# Trials of a nanobody against a VOC family protein

The target is a VOC family protein from Alphaproteobacteria.

Target sequence: MTPALVPELSVTDWRATQSVLHTLGFTTKYERPDEGFAYLTREGADLMIDQIGTGRDFDSNLTPPLGRGLNLQIRVTDAQSLYAAAQSANLPIPLPLEDKWYRTPAGQEGNRQFIAALPDGYLLRFYQDLGTKP

Starting nanobody (numbered sequentially, not by an antibody scheme): QVQLQESGGGLVQAGGSLRLSCAASGSNLNYMMWGWYRQAPGKQRELVAAILLFNVIAYANSVKGRFTISRDNAANTVYLQMNSLKPEDTAVYYCNVDDLKDLFVFETYWGQGTQVTVSS

All structures and binding effects here are computer predictions, not measurements.

## Trial 1

Q: The binder's F54, in CDR2, rests against target V20, L91 and P92. Rank F54Y against the parent sequence, meaning the best design so far: which is predicted to bind more strongly?

A: The variant, which becomes the parent sequence. Y54 keeps those contacts, adds target L118 and P119, and hydrogen-bonds to the A117 backbone. Tyrosine probably helps by preserving the ring while supplying a hydroxyl.

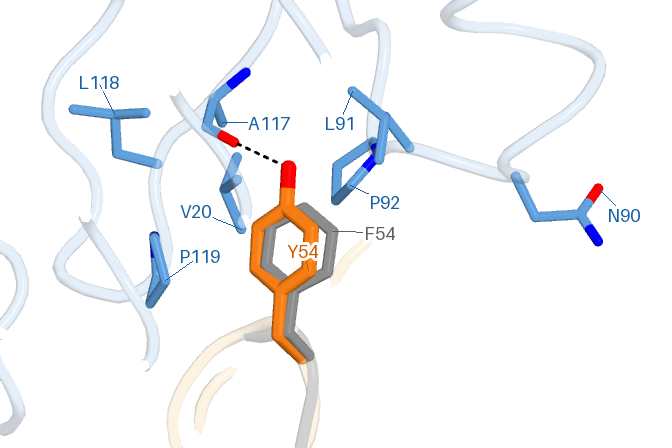
F54Y near target V20, P92 and A117, with the old side chain gray, the new one orange and target residues blue. Throughout, dashed lines are the polar contacts of just the one model drawn; some don't hold up in repeat predictions, and the text doesn't count them.

## Trial 2

Q: Binder Y31 (CDR1) and L53 (CDR2) touch target P92 and hydrogen-bond to the I93 and P119 backbones, respectively. L100 (CDR3) meets target P94 and L123. With Y31V/L53I/L100Y, would the modelled binder be poorer?

A: Yes, far poorer. No reliable bound arrangement emerges, so no single change can be blamed.

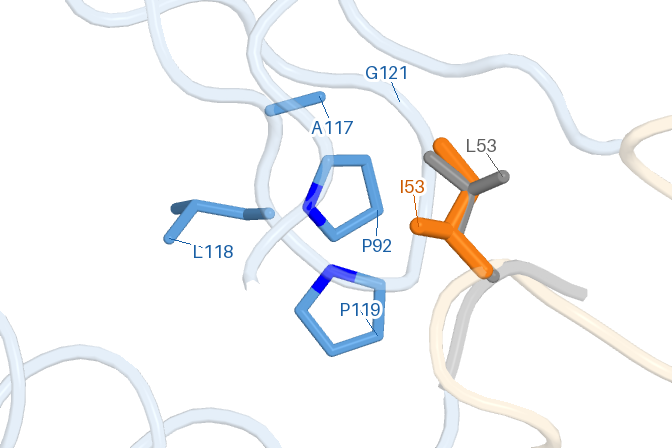
L53I near target P92 and P119.

## Trial 3

Q: In CDR3, binder F106 lies against target P65 and G121. Is predicted binding better after F106W?

A: Better, yes, and the change is kept. W106 touches the same residues, while binder D98 gains a salt bridge to target R68. The larger ring may settle the loop in a position that suits this pairing.

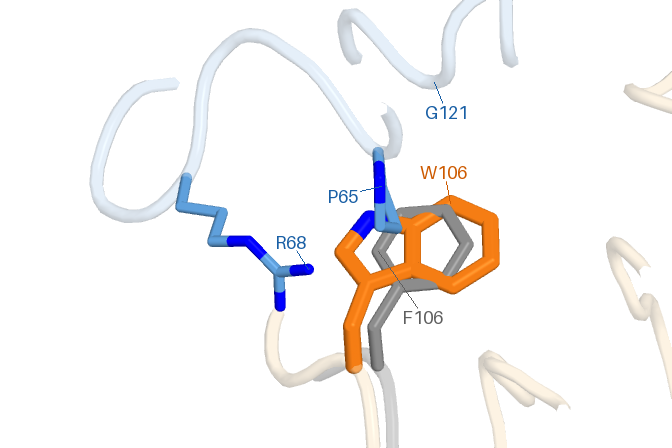
F106W near target P65, R68 and G121.

## Trial 4

Q: Binder L52, in CDR2, nestles among target T12, P64, P119 and D120. Would L52E strengthen the modelled grip?

A: No, it weakens it greatly. E52 only grazes P119 and D120, and binder L53 and V56 lose their packing against P119. A carboxylate is probably unwelcome between prolines and beside an aspartate.

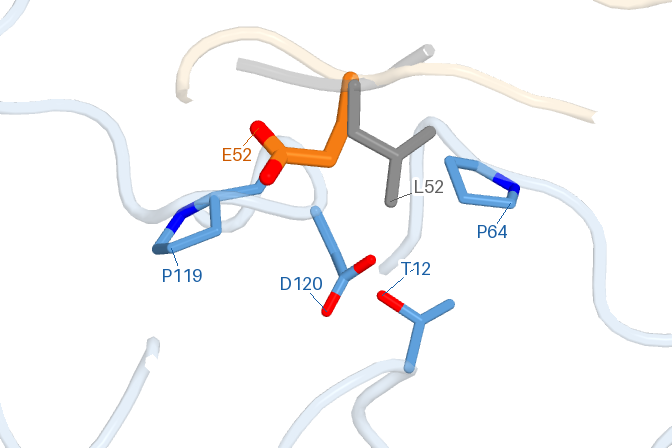
L52E near target T12, P64, P119 and D120.

## Trial 5

Q: Binder Y31 covers target P92 to P94, A58 (CDR2) touches target T12 and F58, and D102 (CDR3) has no lasting contact. Is Y31I/A58H/D102E expected to favor binding?

A: It looks neutral and is not kept. I31 retains only P94, losing the hydrogen bond to I93; H58 retains T12; E102 stays free. The lost contacts may matter little, or the changes may offset one another.

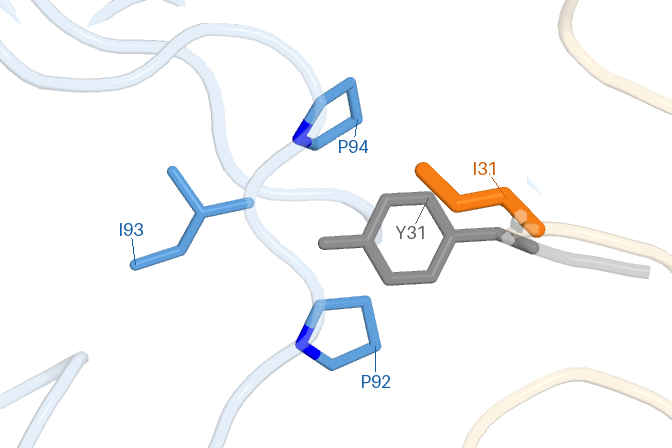
Y31I near target P92, I93 and P94.

## Trial 6

Q: Binder D98, in CDR3, touches target P65 and pairs with R68. In which direction does D98G push predicted binding?

A: Downward. G98 scarcely reaches P65, and the salt bridge disappears. New contacts from binder F104, W106 and T108 apparently cannot make up for the lost charge pair or a more flexible loop.

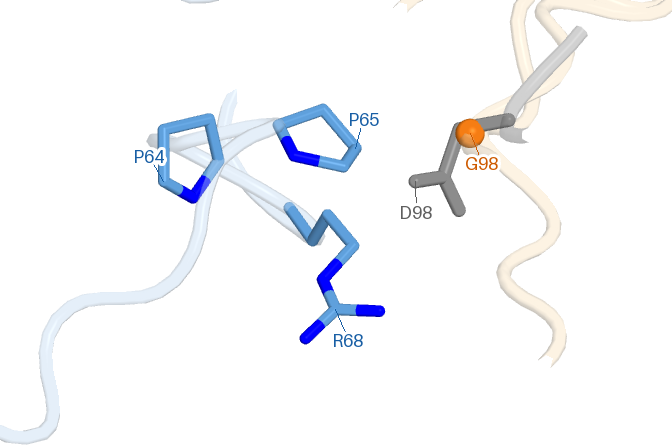
D98G near target P65 and R68.

## Trial 7

Q: Binder N30, in CDR1, has no persistent target contact. Which is predicted to bind more strongly, N30I or the parent sequence?

A: Neither; they look equivalent, and the parent sequence stays. I30 also makes no lasting contact, which likely explains the tie.

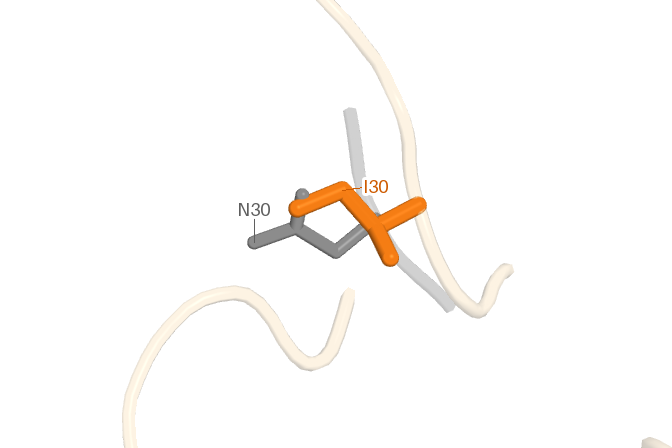
N30I, with no target residue close enough to draw.

## Trial 8

Q: Binder N30 is free, A58 touches target T12 and F58, and D98 meets target P65 and R68. Suppose N30I/A58Y/D98E were present. Would the modelled binder be poorer?

A: No, better, and all three carry forward. I30 stays free, Y58 touches T12, and E98 keeps P65 and the salt bridge. Binder F104 gains target L123. Since N30I alone was neutral, the larger ring or the longer acid may be responsible, but neither is tested alone.

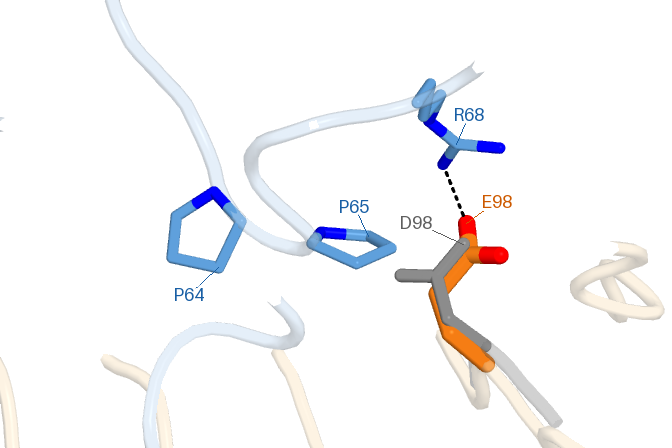
D98E near target P65 and R68.

## Trial 9

Q: Binder L52 contacts target T12, P64 and D120, Y54 reaches from target V20 to the A117 backbone, and E98 pairs with target R68. Is computed binding better after L52A/Y54V/E98W?

A: No, it is worse. A52 only brushes the target, V54 keeps just P92 and P119, and W98 touches P65 and R68 without a salt bridge. Any of these losses could contribute.

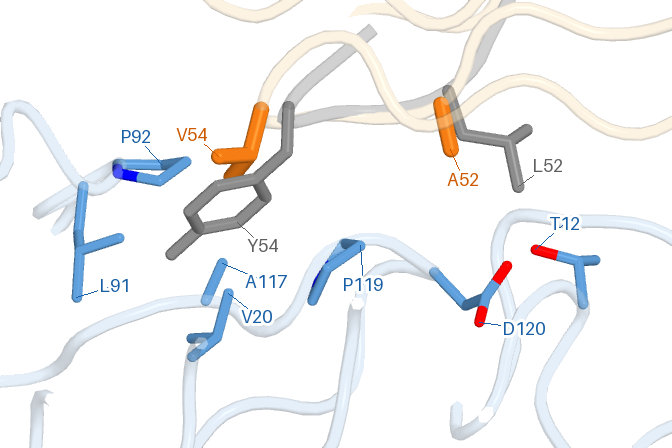
Y54V and L52A near target T12, V20, A117 and P119.

## Trial 10

Q: Binder L52 sits against target T12, P64 and D120, L53 against P92 and P119, and W106 against P65 and G121. Would L52W/L53V/W106F tighten the predicted grip?

A: No, it loosens it greatly, leaving no trustworthy model of the complex. W106F undoes an earlier gain and W52 may crowd its site, but their effects cannot be separated from that of L53V.

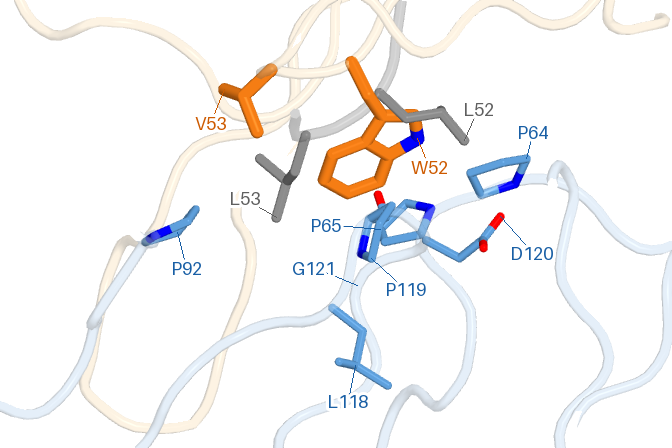
L52W and L53V, overlaid on the parent sequence's pose, near target P64, P92 and P119.

## Trial 11

Q: Binder Y58 touches target T12. Is Y58W a favorable change for predicted binding?

A: It is neutral, so Y58 stays. W58 adds target D57 and F58 without evident benefit, suggesting that this position accommodates bulk but gains little from extra contact.

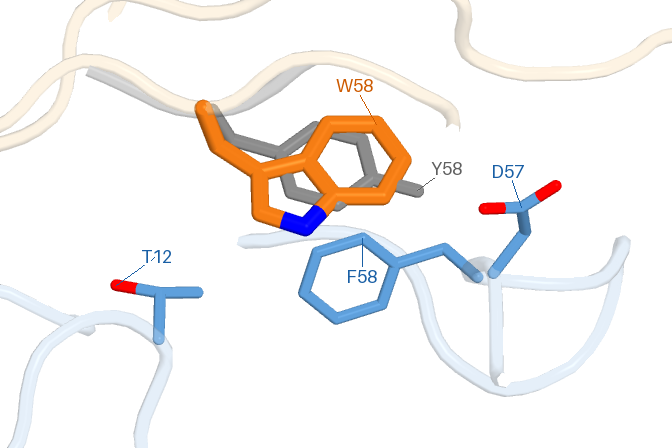
Y58W near target T12, D57 and F58.

## Trial 12

Q: Binder L52 lies against target T12, P64 and D120. Which way does L52P move modelled binding?

A: Downward. P52 only skims those residues and P119. Proline is nonpolar, but it probably lacks leucine's reach and may strain the backbone.

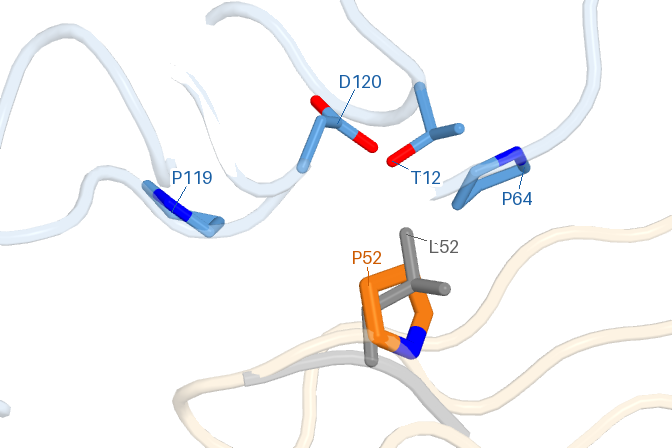
L52P near target T12, P64, P119 and D120.

## Trial 13

Q: Binder L100 rests on target P94. Rank L100H against the parent sequence: which is expected to bind more strongly?

A: The parent sequence. H100 keeps P94 and adds target L123, but contacts shift elsewhere, with binder M33 losing target D120 and F104 losing I115. A polar ring may suit this hydrophobic patch less than leucine does.

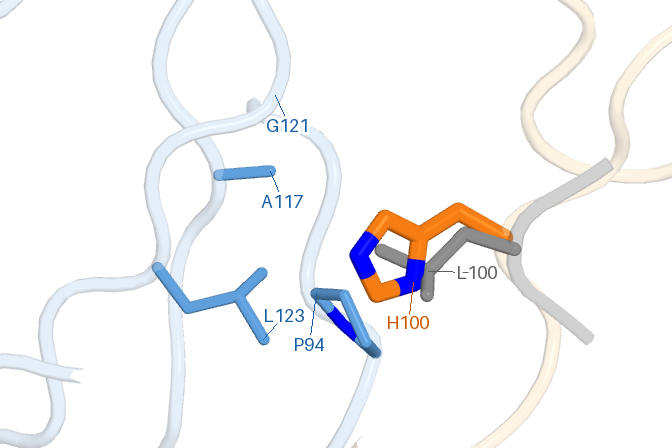
L100H near target P94 and L123.

## Trial 14

Q: Binder M33, in CDR1, touches target P64, P65 and D120. With M33Y, would the predicted binder be poorer?

A: Yes, poorer. Y33 hydrogen-bonds to the backbone of target P119, D120 and G121, yet binder F104 loses target I115 and L123, and framework L47 loses T63. The rigid ring may win local bonds at the expense of the wider fit.

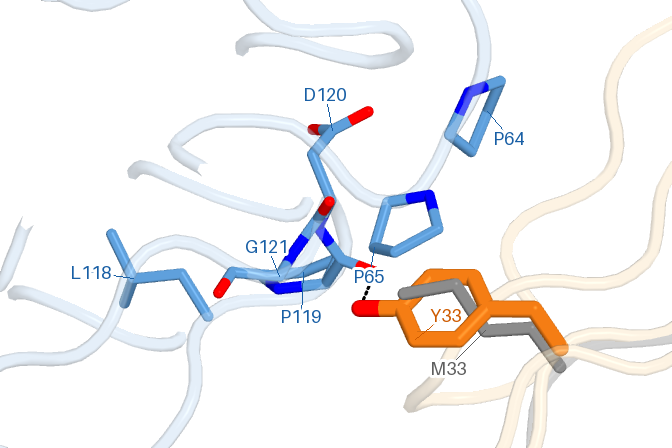
M33Y near target P119, D120 and G121.

## Trial 15

Q: Binder Y31 covers target P92 to P94, L52 meets T12, P64 and D120, and W106 meets P65 and G121. Does Y31M/L52T/W106L improve computed binding?

A: No, it is much worse, and no dependable placement is found. Losing two aromatic rings and shortening residue 52 may remove too much packing at once.

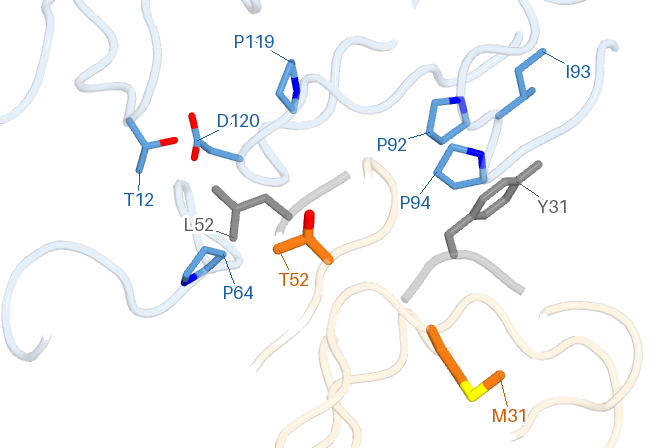
L52T and Y31M near target P64, P92, P94 and D120.

## Trial 16

Q: Binder L29 (CDR1) and I57 (CDR2) have no lasting target contacts, while L103 (CDR3) touches target L95. Would L29G/I57K/L103V strengthen the modelled grip?

A: Yes, and all three are kept. V103 touches both P94 and L95, while G29 and K57 stay free. Binder Y31 loses its packing on target I93, and W106 loses G121. Valine may fit more snugly, but the contacts do not settle which change helps.

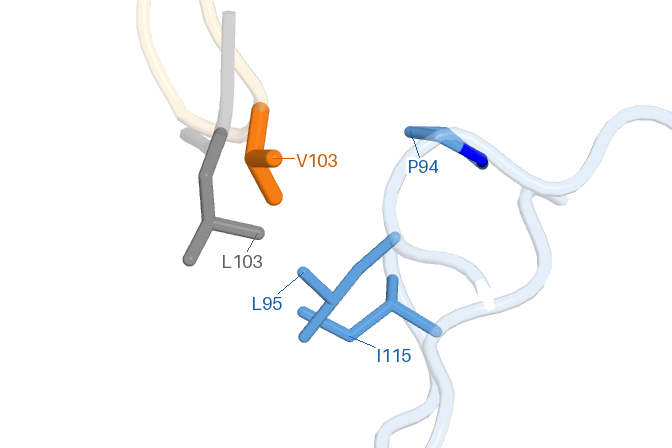
L103V near target P94, L95 and I115.

## The resulting design

The best design carries L29G/N30I/F54Y/I57K/A58Y/D98E/L103V/F106W. It is predicted to bind far better than the starting nanobody, with a confidently modelled interface.

Its sequence: QVQLQESGGGLVQAGGSLRLSCAASGSNGIYMMWGWYRQAPGKQRELVAAILLYNVKYYANSVKGRFTISRDNAANTVYLQMNSLKPEDTAVYYCNVEDLKDVFVWETYWGQGTQVTVSS

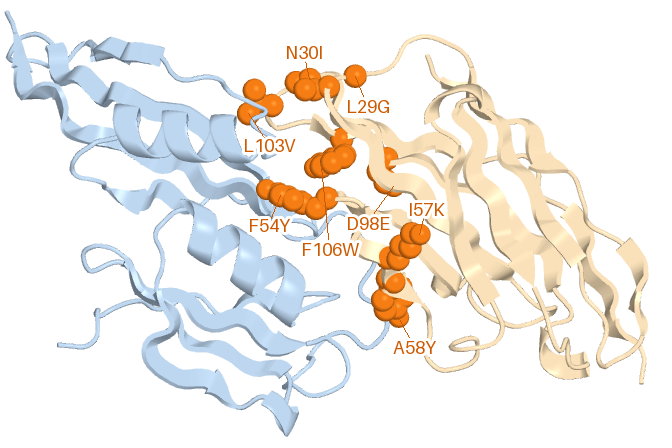
The whole final complex, with the target pale blue, the binder pale orange and side chains that differ from the start as orange spheres.

## What this target wants

The predictions favor nonpolar packing on the target's proline-rich loops, supported by a few polar links. In the binder's CDR2, they favor leucine at 52 beside target P64 and P119, and tyrosine at 54, whose hydroxyl can reach the A117 backbone. Between them, L53 pairs its backbone with that of target P119.

In CDR3, they favor an acid at 98 facing target R68, tryptophan at 106 against P65, and hydrophobic residues at 100, 103 and 104 over P94, L95, I115 and L123. In CDR1, flexible methionine is preferred to tyrosine at 33. Positions 30 and 58 look more tolerant.

The models argue against replacing L52, since every variant that did so fared worse, and against removing the acid at 98 or putting histidine at 100. Extra contacts alone are no guide: Y58W adds some without a predicted gain, and M33Y adds hydrogen bonds while predicted binding falls.